Substitutions in an antibody Fv directed at PRTRC system protein C

The site on PRTRC system protein C posed a mixed chemical problem. Its helical surface carried acidic and basic side chains among aromatic ones, beside a largely nonpolar patch of loop and strand. A binder had to cover the hydrophobic surface while offering partners to any polar groups it cut off from water.

Target sequence: MPATIYSIIKEFYAEIHGHPVKARIISPIQDENTFTFQVSSYFKKNSDSEANVPASTFTSYANAERHLFGYLEAFQNTIDLGGDVAPGVNF

Starting Fv: VH: QVQLVQSGAEVKKPGASVKVSCKAFGYDIDYYSIHWVRQAPGQGLEWVGWIYPEFDLTNYAQKFQGRVTMTRDTSISTAYMELSRLRSDDTAVYYCARYGFTFSGGRYLDYWGQGTMVTVSS VL: DIQMTQSPSSVSASVGDRVTIACRASQSIKKYLNWYQQRPGKAPQLLIYAASKLQSGVPSRFSGSGSGTDFTLTINSLQPEDFATYYCQQYSKVEATFGGGTKLEIK

The two are predicted to dock like this:
């Protein structure tokens, strides 16, 4: 089975209450219509909640980026209300 | 094209509840907050709260805590705002609005519904 | 919570005039401020975001300035369609707090 090779299309960095969150949008070389965002951290509503893991794969770059920014906004707002950070994708 | 279409005008008596719907077209409502903003006749804009549909996250203005509930049904791309124990000073036009983003970090209510008039009278 | 104060509450002006509307925040909101225009019977529409950036399709006679706590919206050479109510709105905090509005009326 050949390796799945991804292009890293764009990288982002966010600072959410002093916590660094890395983000990127990747696309498999062999599927030009698939775009996945990744984040280095997820967020939780509180310590008893499951991490909010986003739907992160889309058919256009514009949709992937828009939803990534929506996720980061929800992240910021939840931490502002007393939520917690959880481990995300390691990169 | 992005569009928000709200339910029709309502007339209610004090003490009743009202539930206003906001149906989204042209985008996936899971990934944008929907804000609710009201405007009493001749008055300014008053923020009621927001919902982030993907995770059912909500935040309400302190004035409405305990009386407002924001929900959604993502299968029909619709957000809801329910206001209970209505008073005459709840008479207002209620707007839903999508909270948009730009690459430069702009954050604003970019698409608004047409508004729903809720009249509370005896 | 952040309080937003607009002044004046109303302005009478003529076509071709220059008008300035002020908005003050109770604490620093950096540049996290929007301006909306609302025509009678219509929903508000975004004019300016990030204190000074014009939304696409907004005429260049509109401009915004300020940072921290003090902000202004300026309309140069008023046109008939500019007679409306203007609202500032902060987005530094999770609550979307609006100013009280400034009604711009034809003289």
């Amino acid at each position: 089975m050949p390796a799945t090779i991804y292009s890293i299309i764009k990288e982002f960095y966010a600072e959410i209450h002093g916590h660094p969150v890395k983000a990127r949008i990747i696309s498999p070389i062999q599927d030009e219509n698939t775009f996945t965002f990744q984040v280095s951290s997820y967020f939780k509503k509180n310590s008893d909640s499951e991490a909010n893991v986003p739907a992160s794969t889309f058919t256009s770059y514009a949709n992937a980026e828009r939803h990534l920014f929506g996720y980061l906004e929800a992240f910021q707002n939840t931490i502002d209300l007393g939520g917690d950070v959880a481990p995300g994708v390691n990169f | 094209q992005v569009q928000l279409v709200q339910s029709g005008a309502e007339v209610k008596k004090p003490g009743a509840s009202v539930k206003v719907s906001c149906k989204a077209f042209g985008y996936d409502i899971d990934y944008y907050s929907i804000h609710w903003v009201r405007q009493a006749p001749g008055q300014g804009l008053e923020w009621v709260g927001w919902i982030y549909p993907e995770f059912d996250l909500t935040n309400y203005a302190q004035k409405f805590q305990g009386r407002v509930t924001m929900t959604r049904d993502t299968s029909i791309s619709t957000a809801y705002m329910e206001l209970s124990r209505l008073r005459s000073d709840d008479t207002a036009v209620y707007y839903c609005a999508r909270y948009g983003f730009t690459f430069s970090g702009g954050r604003y209510l970019d698409y608004w519904g047409q508004g729903t008039m809720v009249t509370v009278s005896s | 919570d952040i309080q937003m104060t607009q002044s004046p509450s109303s302005v009478s002006a003529s076509v071709g005039d220059r008008v300035t509307i002020a908005c003050r925040a109770s604490q620093s909101i950096k540049k996290y401020l929007n301006w909306y225009q609302q025509r009678p019977g219509k929903a508000p529409q975004l004019l300016i975001y990030a204190a000074s950036k014009l939304q696409s399709g907004v005429p260049s006679r509109f401009s915004g300035s300020g940072s921290g706590t003090d902000f202004t919206l300026t309309i140069n050479s008023l046109q008939p369609e500019d007679f409306a109510t203007y609202y500032c709105q902060q987005y530094s905090k999770v609550e979307a707090t609006f100013g009280g509005g400034t009604k711009l009326e034809i003289k």

All structures were computed, as was every verdict on whether a change strengthened, weakened or maintained binding; nothing was measured. Residues were numbered sequentially along each chain, not by an antibody scheme.

The first candidate carried heavy-chain p.Leu57Asn, and the predicted consequence for complex formation was a loss. In CDR-H2, the leucine had rested against target Phe43, whereas the variant could not be placed reliably. A polar amide was probably a poor partner for that ring. The starting design remained the current lead.

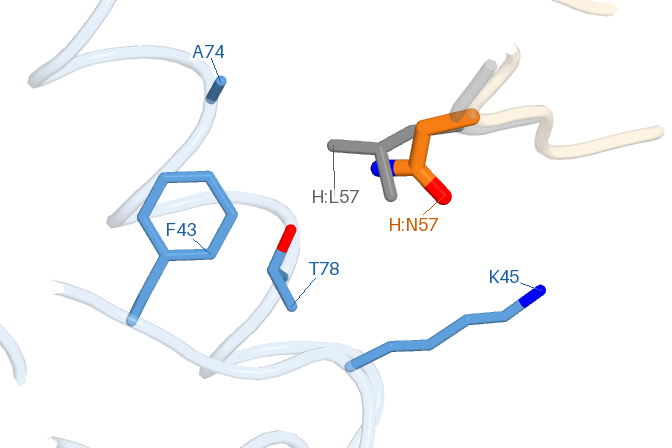
Heavy-chain p.Leu57Asn is overlaid on the earlier pose, with the old side chain gray, the new one orange, and target Phe43, Lys45, Ala74 and Thr78 blue. These views use one predicted model apiece and draw its polar contacts as dashes; a bond that most other predictions lack is treated as absent in the text.

Heavy-chain p.Tyr99Asn gave a binder predicted to be tighter than the current lead. The CDR-H3 tyrosine had leaned on target Glu73; asparagine hydrogen-bonded to it, plausibly suiting a carboxylate better. Heavy-chain Arg107 also gained a hydrogen bond to target Asn77, while heavy-chain Phe103 lost contact with target Glu65. The substitution was kept.

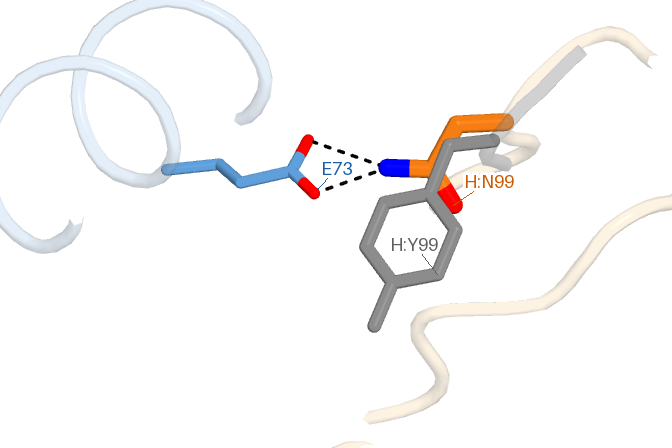
Heavy-chain p.Tyr99Asn is shown with target Glu73.

With heavy-chain p.Asp30Thr and p.Tyr31Phe, the modelled association seemed to improve. In CDR-H1, Thr30 grazed target His67, where aspartate had made no lasting contact. Phe31 retained the tyrosine's packing against target Phe58 and His67 and extended it to Asn63 and Arg66. Heavy-chain Phe103 also regained target Glu65. Both substitutions were carried forward, their separate contributions unresolved.

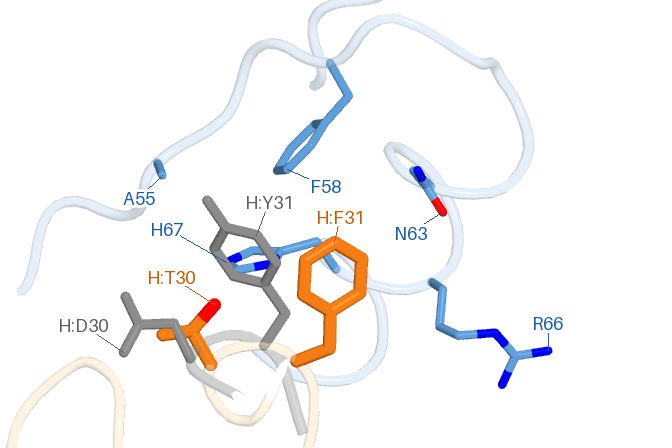
Heavy-chain p.Asp30Thr and p.Tyr31Phe are shown with target Phe58, Asn63, Arg66 and His67.

The binder was next modified through heavy-chain p.Phe55Val and p.Thr58Ile, and its predicted affinity fell sharply. Phe55 had nestled among target Phe43, Asn52, Val53, Pro54 and Tyr71, while heavy-chain Thr58 had no steady partner. No dependable pose emerged. Valine was probably too small for that patch, although the isoleucine could have contributed. Both were dropped.

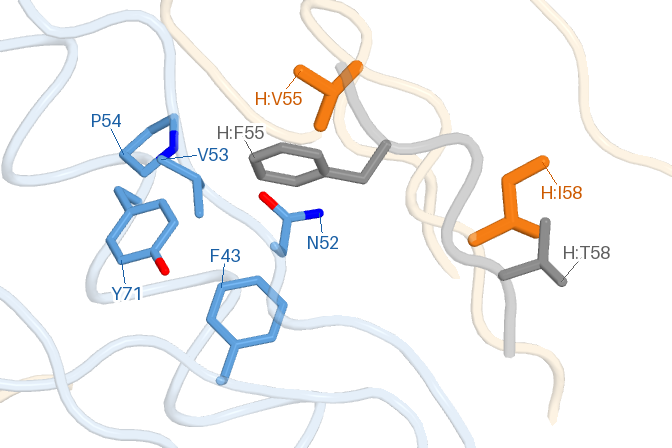
Heavy-chain p.Phe55Val and p.Thr58Ile are shown with target Phe43, Asn52, Val53, Pro54 and Tyr71.

Once heavy-chain p.Ser33Lys was in the sequence, expected affinity was far lower. The serine had hydrogen-bonded to target Glu73. Lysine offered a complementary charge, yet the complex could not be modelled with confidence, suggesting too little room for a long side chain. Serine stayed.

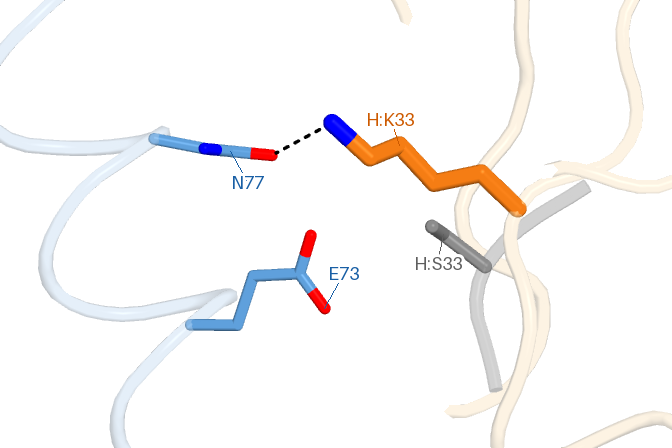
Heavy-chain p.Ser33Lys is shown with target Glu73 and Asn77.

In the heavy-chain p.Glu54Met candidate, the computed interaction was greatly weakened. Glutamate had hydrogen-bonded to target His67 and the backbone of target Ala55. Methionine's thioether presumably could not replace those bonds, and the binding geometry became uncertain. The candidate was set aside.

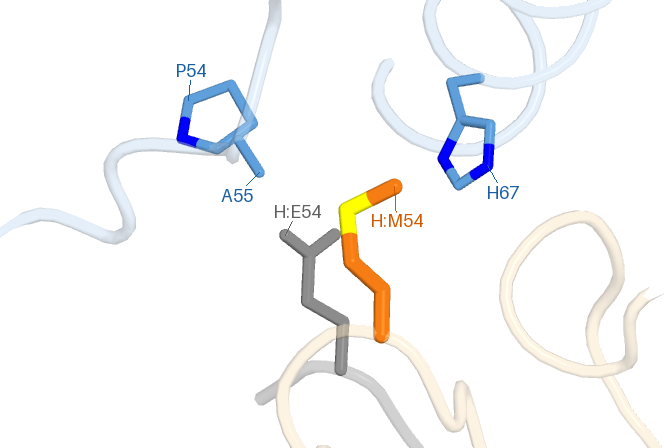
Heavy-chain p.Glu54Met is shown with target Pro54, Ala55 and His67.

For heavy-chain p.Thr30His, the predicted consequence was a large loss in binding. Threonine had only brushed target His67, and the variant had no trustworthy placement. So light a contact hardly explained the result, though the bulkier ring may have crowded its surroundings. Threonine was retained.

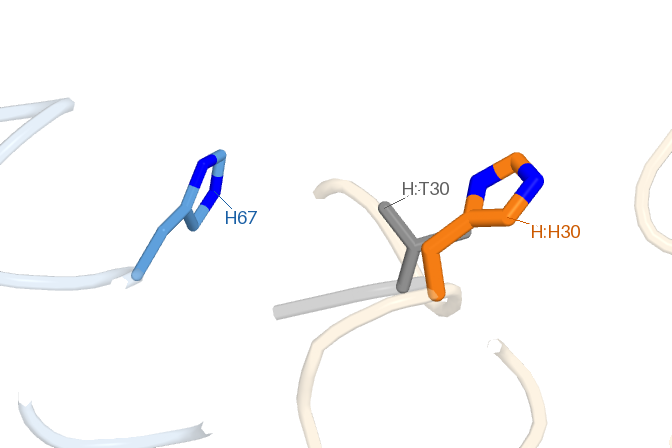
Heavy-chain p.Thr30His is shown with target His67.

Heavy-chain p.Ile34Leu and p.Phe103Tyr, together with light-chain p.Lys93Arg, gave a binder expected to be tighter than the current lead. Tyr103 preserved the ring's packing against target Glu65 and Phe69 and added a hydrogen bond to Glu65. The other two positions had no stable target contact before or after. The hydroxyl offered a plausible explanation but was not tested alone. All three were kept.

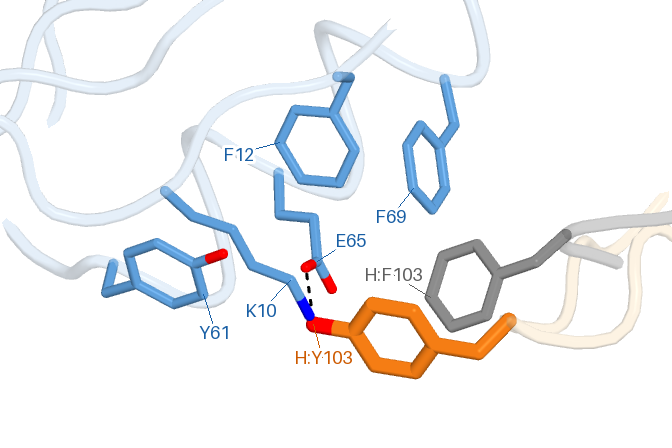
Heavy-chain p.Phe103Tyr is shown with target Lys10, Phe12, Tyr61, Glu65 and Phe69.

With light-chain p.Tyr91Phe, the computed association appeared to improve. Neither CDR-L3 ring steadily touched the target, so the effect was probably indirect. Heavy-chain Trp50 exchanged target Ala74 for Leu81 and light-chain Val94 gained contact with target Asp80, while heavy-chain Ser33 and Asn99 lost their hydrogen bonds to target Glu73. These mixed shifts did not clearly explain the gain. This candidate became the current lead.

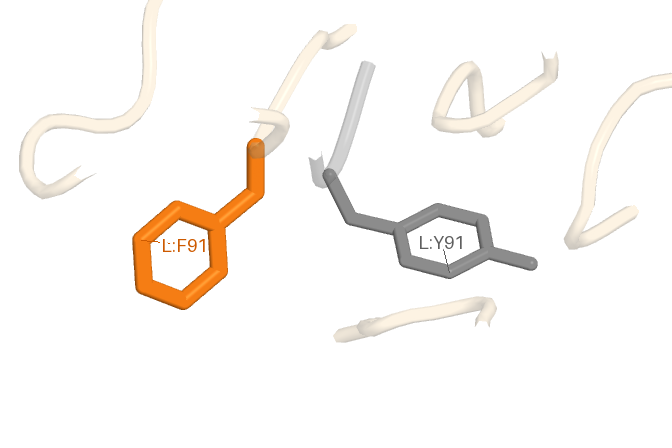
Light-chain p.Tyr91Phe is shown with no target residue near enough to draw.

Heavy-chain p.Glu54Phe was the next modification, and predicted affinity fell steeply. The ring lay against target Ser56, Phe58 and His67, replacing glutamate's hydrogen bonds to Ala55 and His67, and the pose shifted. Heavy-chain Arg107 gained a salt bridge to target Asp80, but heavy-chain Phe31, Tyr52 and Phe55 lost contacts with target Phe58, Tyr71 and Phe43, respectively. As with methionine, a nonpolar side chain apparently could not stand in for the carboxylate. Glutamate stayed.

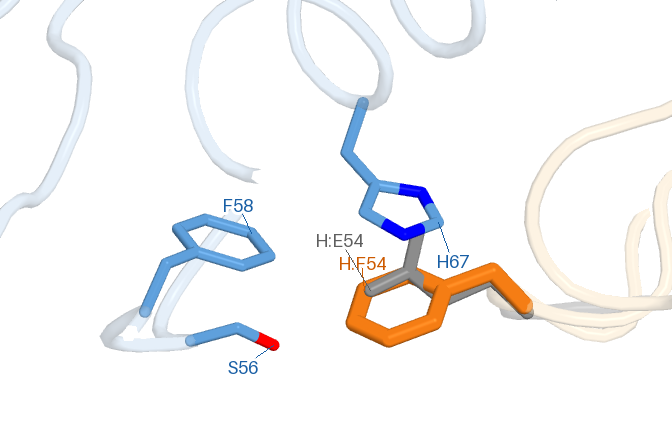
Heavy-chain p.Glu54Phe is shown with target Ser56, Phe58 and His67, the old binder overlaid on the new pose.

Once heavy-chain p.Tyr32Pro and p.Tyr52Ala were in place, expected affinity was much lower. Tyr32 had merely skimmed target Arg66, whereas heavy-chain Tyr52 had covered target Gly70 and Ala74 and hydrogen-bonded to the Tyr71 backbone. No reliable complex was obtained. Alanine may have left a gap, proline may have distorted CDR-H1, or both. Neither was kept.

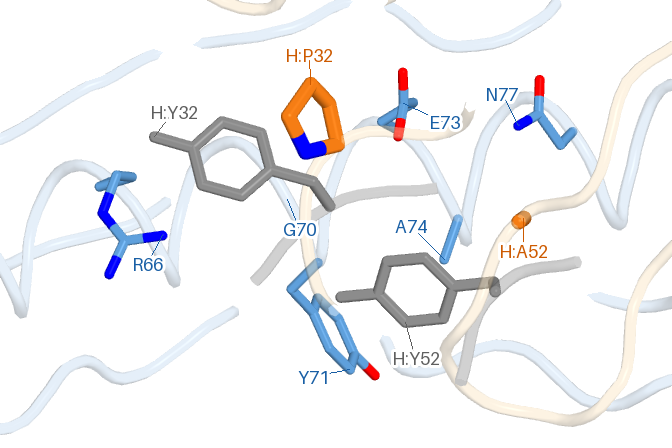
Heavy-chain p.Tyr32Pro and p.Tyr52Ala are shown with target Arg66, Gly70, Tyr71 and Ala74.

In the candidate with heavy-chain p.Tyr52Val and p.Asn59Gln, the modelled interaction was severely weakened. The tyrosine covering the target helix was again removed, this time with an asparagine that had touched target Leu81, and the pose was uncertain. Both losses pointed to the ring, although neither isolated it. The current lead stood.

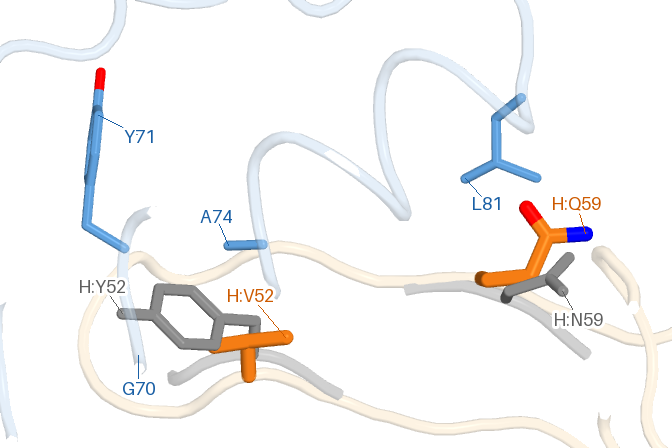
Heavy-chain p.Tyr52Val and p.Asn59Gln are shown with target Gly70, Tyr71, Ala74 and Leu81.

Heavy-chain p.Phe101Ile made essentially no predicted difference to complex formation. The CDR-H3 phenylalanine had contacted target Phe69 and Gly70; isoleucine held only Phe69. An aliphatic side chain seemed sufficient, but it offered no advantage and was not adopted.

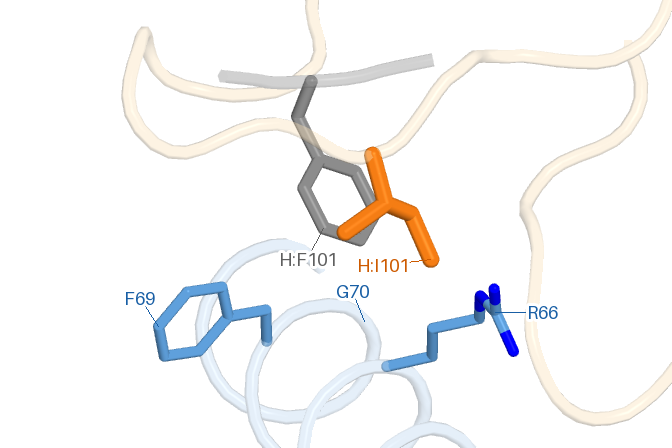
Heavy-chain p.Phe101Ile is shown with target Arg66, Phe69 and Gly70.

Heavy-chain p.Gly106Ser with light-chain p.Glu95Thr gave a binder computed to be tighter than the current lead. Neither position steadily engaged the target, before or after. However, heavy-chain Asn99 recovered its hydrogen bond to target Glu73, and light-chain Val94 settled against target Asn77. A subtle rearrangement of the CDR3 loops was a possible cause. Both substitutions were carried forward.

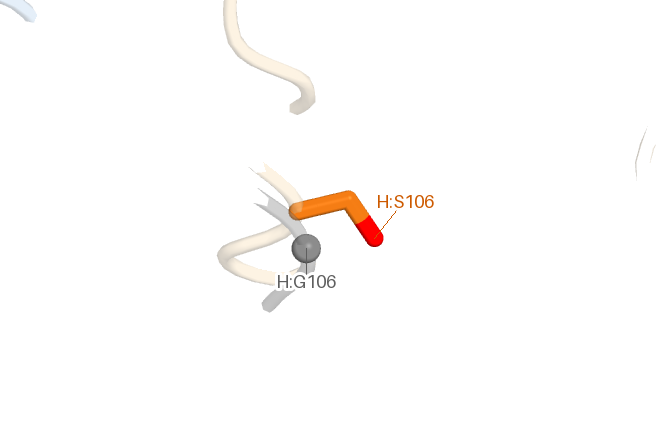
Heavy-chain p.Gly106Ser is shown with no target residue near enough to draw.

With heavy-chain p.Phe31Ser and p.Tyr32Gln, the modelled association seemed to hold. The serine kept target Arg66 and His67 but gave up Phe58 and Asn63; the glutamine touched Arg66 without the tyrosine's hydrogen bond. Heavy-chain Tyr52 and Glu54 lost hydrogen bonds to target Gly70 and His67, respectively, and heavy-chain Arg98 approached the like-charged target Arg66. Heavy-chain Asp28 may have compensated through new packing and hydrogen bonding with target His67. The current lead was unchanged.

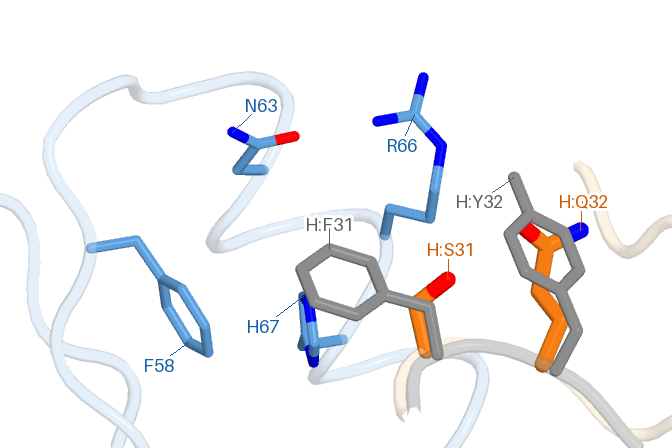
Heavy-chain p.Phe31Ser and p.Tyr32Gln are shown with target Phe58, Asn63, Arg66 and His67.

The binder was then modified through heavy-chain p.Phe31Tyr, and its predicted affinity fell. The restored tyrosine met target Phe58, Asn63, Arg66 and His67 just as phenylalanine had, so the contacts did not explain the loss. A hydroxyl at the ring's tip may have been costly to accommodate. Phenylalanine was retained.

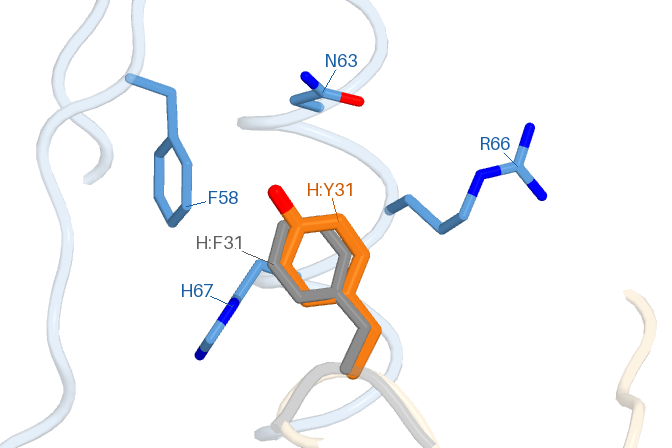
Heavy-chain p.Phe31Tyr is shown with target Phe58, Asn63, Arg66 and His67.

Once heavy-chain p.Gly100Ile was in the sequence, expected affinity was higher. Glycine had made no persistent contact, and isoleucine only grazed target Arg66. However, heavy-chain Phe101 now reached target Leu72 and Gln76, and light-chain Arg93 formed a salt bridge with target Asp80. Replacing flexible glycine may have steadied CDR-H3 in a better-fitting shape. The substitution was kept.

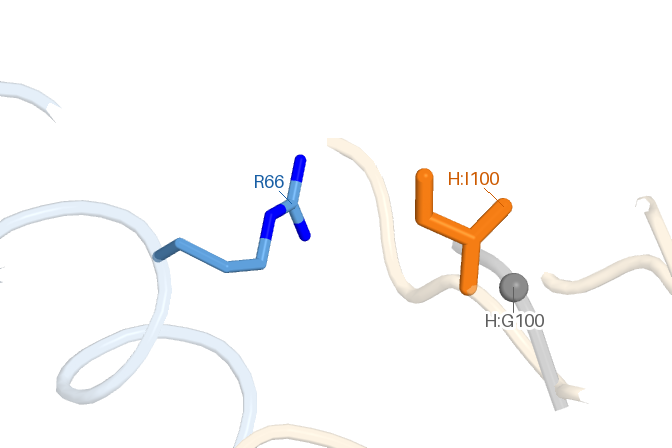
Heavy-chain p.Gly100Ile is shown with target Arg66.

That candidate was the best overall, predicted to bind far better than the starting design, with a confidently modelled interface. It combined heavy-chain p.Asp30Thr, p.Tyr31Phe, p.Ile34Leu, p.Tyr99Asn, p.Gly100Ile, p.Phe103Tyr and p.Gly106Ser with light-chain p.Tyr91Phe, p.Lys93Arg and p.Glu95Thr.

Final Fv: VH: QVQLVQSGAEVKKPGASVKVSCKAFGYDITFYSLHWVRQAPGQGLEWVGWIYPEFDLTNYAQKFQGRVTMTRDTSISTAYMELSRLRSDDTAVYYCARNIFTYSGSRYLDYWGQGTMVTVSS VL: DIQMTQSPSSVSASVGDRVTIACRASQSIKKYLNWYQQRPGKAPQLLIYAASKLQSGVPSRFSGSGSGTDFTLTINSLQPEDFATYYCQQFSRVTATFGGGTKLEIK

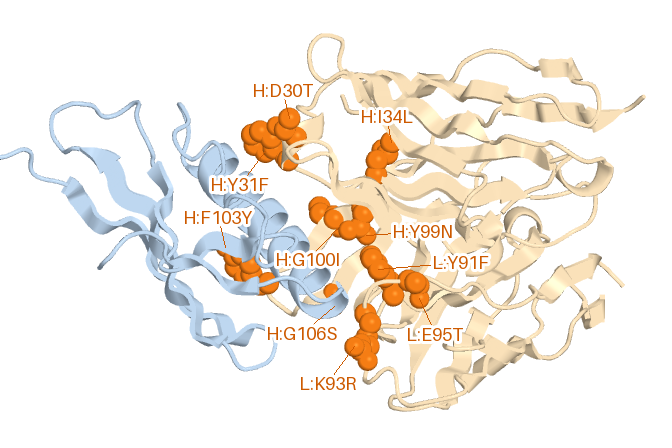
The whole final complex is shown with the target pale blue, the binder pale orange, and side chains differing from the start as orange spheres.

The predictions favored an interface carried mainly by the heavy chain. In CDR-H2, they favored a carboxylate at 54 for target His67 and the Ala55 backbone, and a hydrophobic residue at 57 for target Phe43. Aromatic rings at heavy-chain 52 and 55, covering the target helix and the adjoining nonpolar patch, also appeared important, though that evidence came from paired substitutions. Target Glu73 was best served by compact hydrogen-bond donors at heavy-chain 33 and 99, alongside the charge of heavy-chain Arg107. Target Phe69 suited a hydrophobic residue at heavy-chain 101, while heavy-chain Tyr103 and light-chain Arg93 partnered target Glu65 and Asp80, respectively.

The predictions also preferred phenylalanine to tyrosine at heavy-chain 31 and light-chain 91, and isoleucine to glycine at heavy-chain 100, the last two with little or no direct contact. In the heavy chain, they argued against histidine at 30, lysine at 33, nonpolar replacements at 54, asparagine at 57, and combinations that removed the ring at 52 or 55.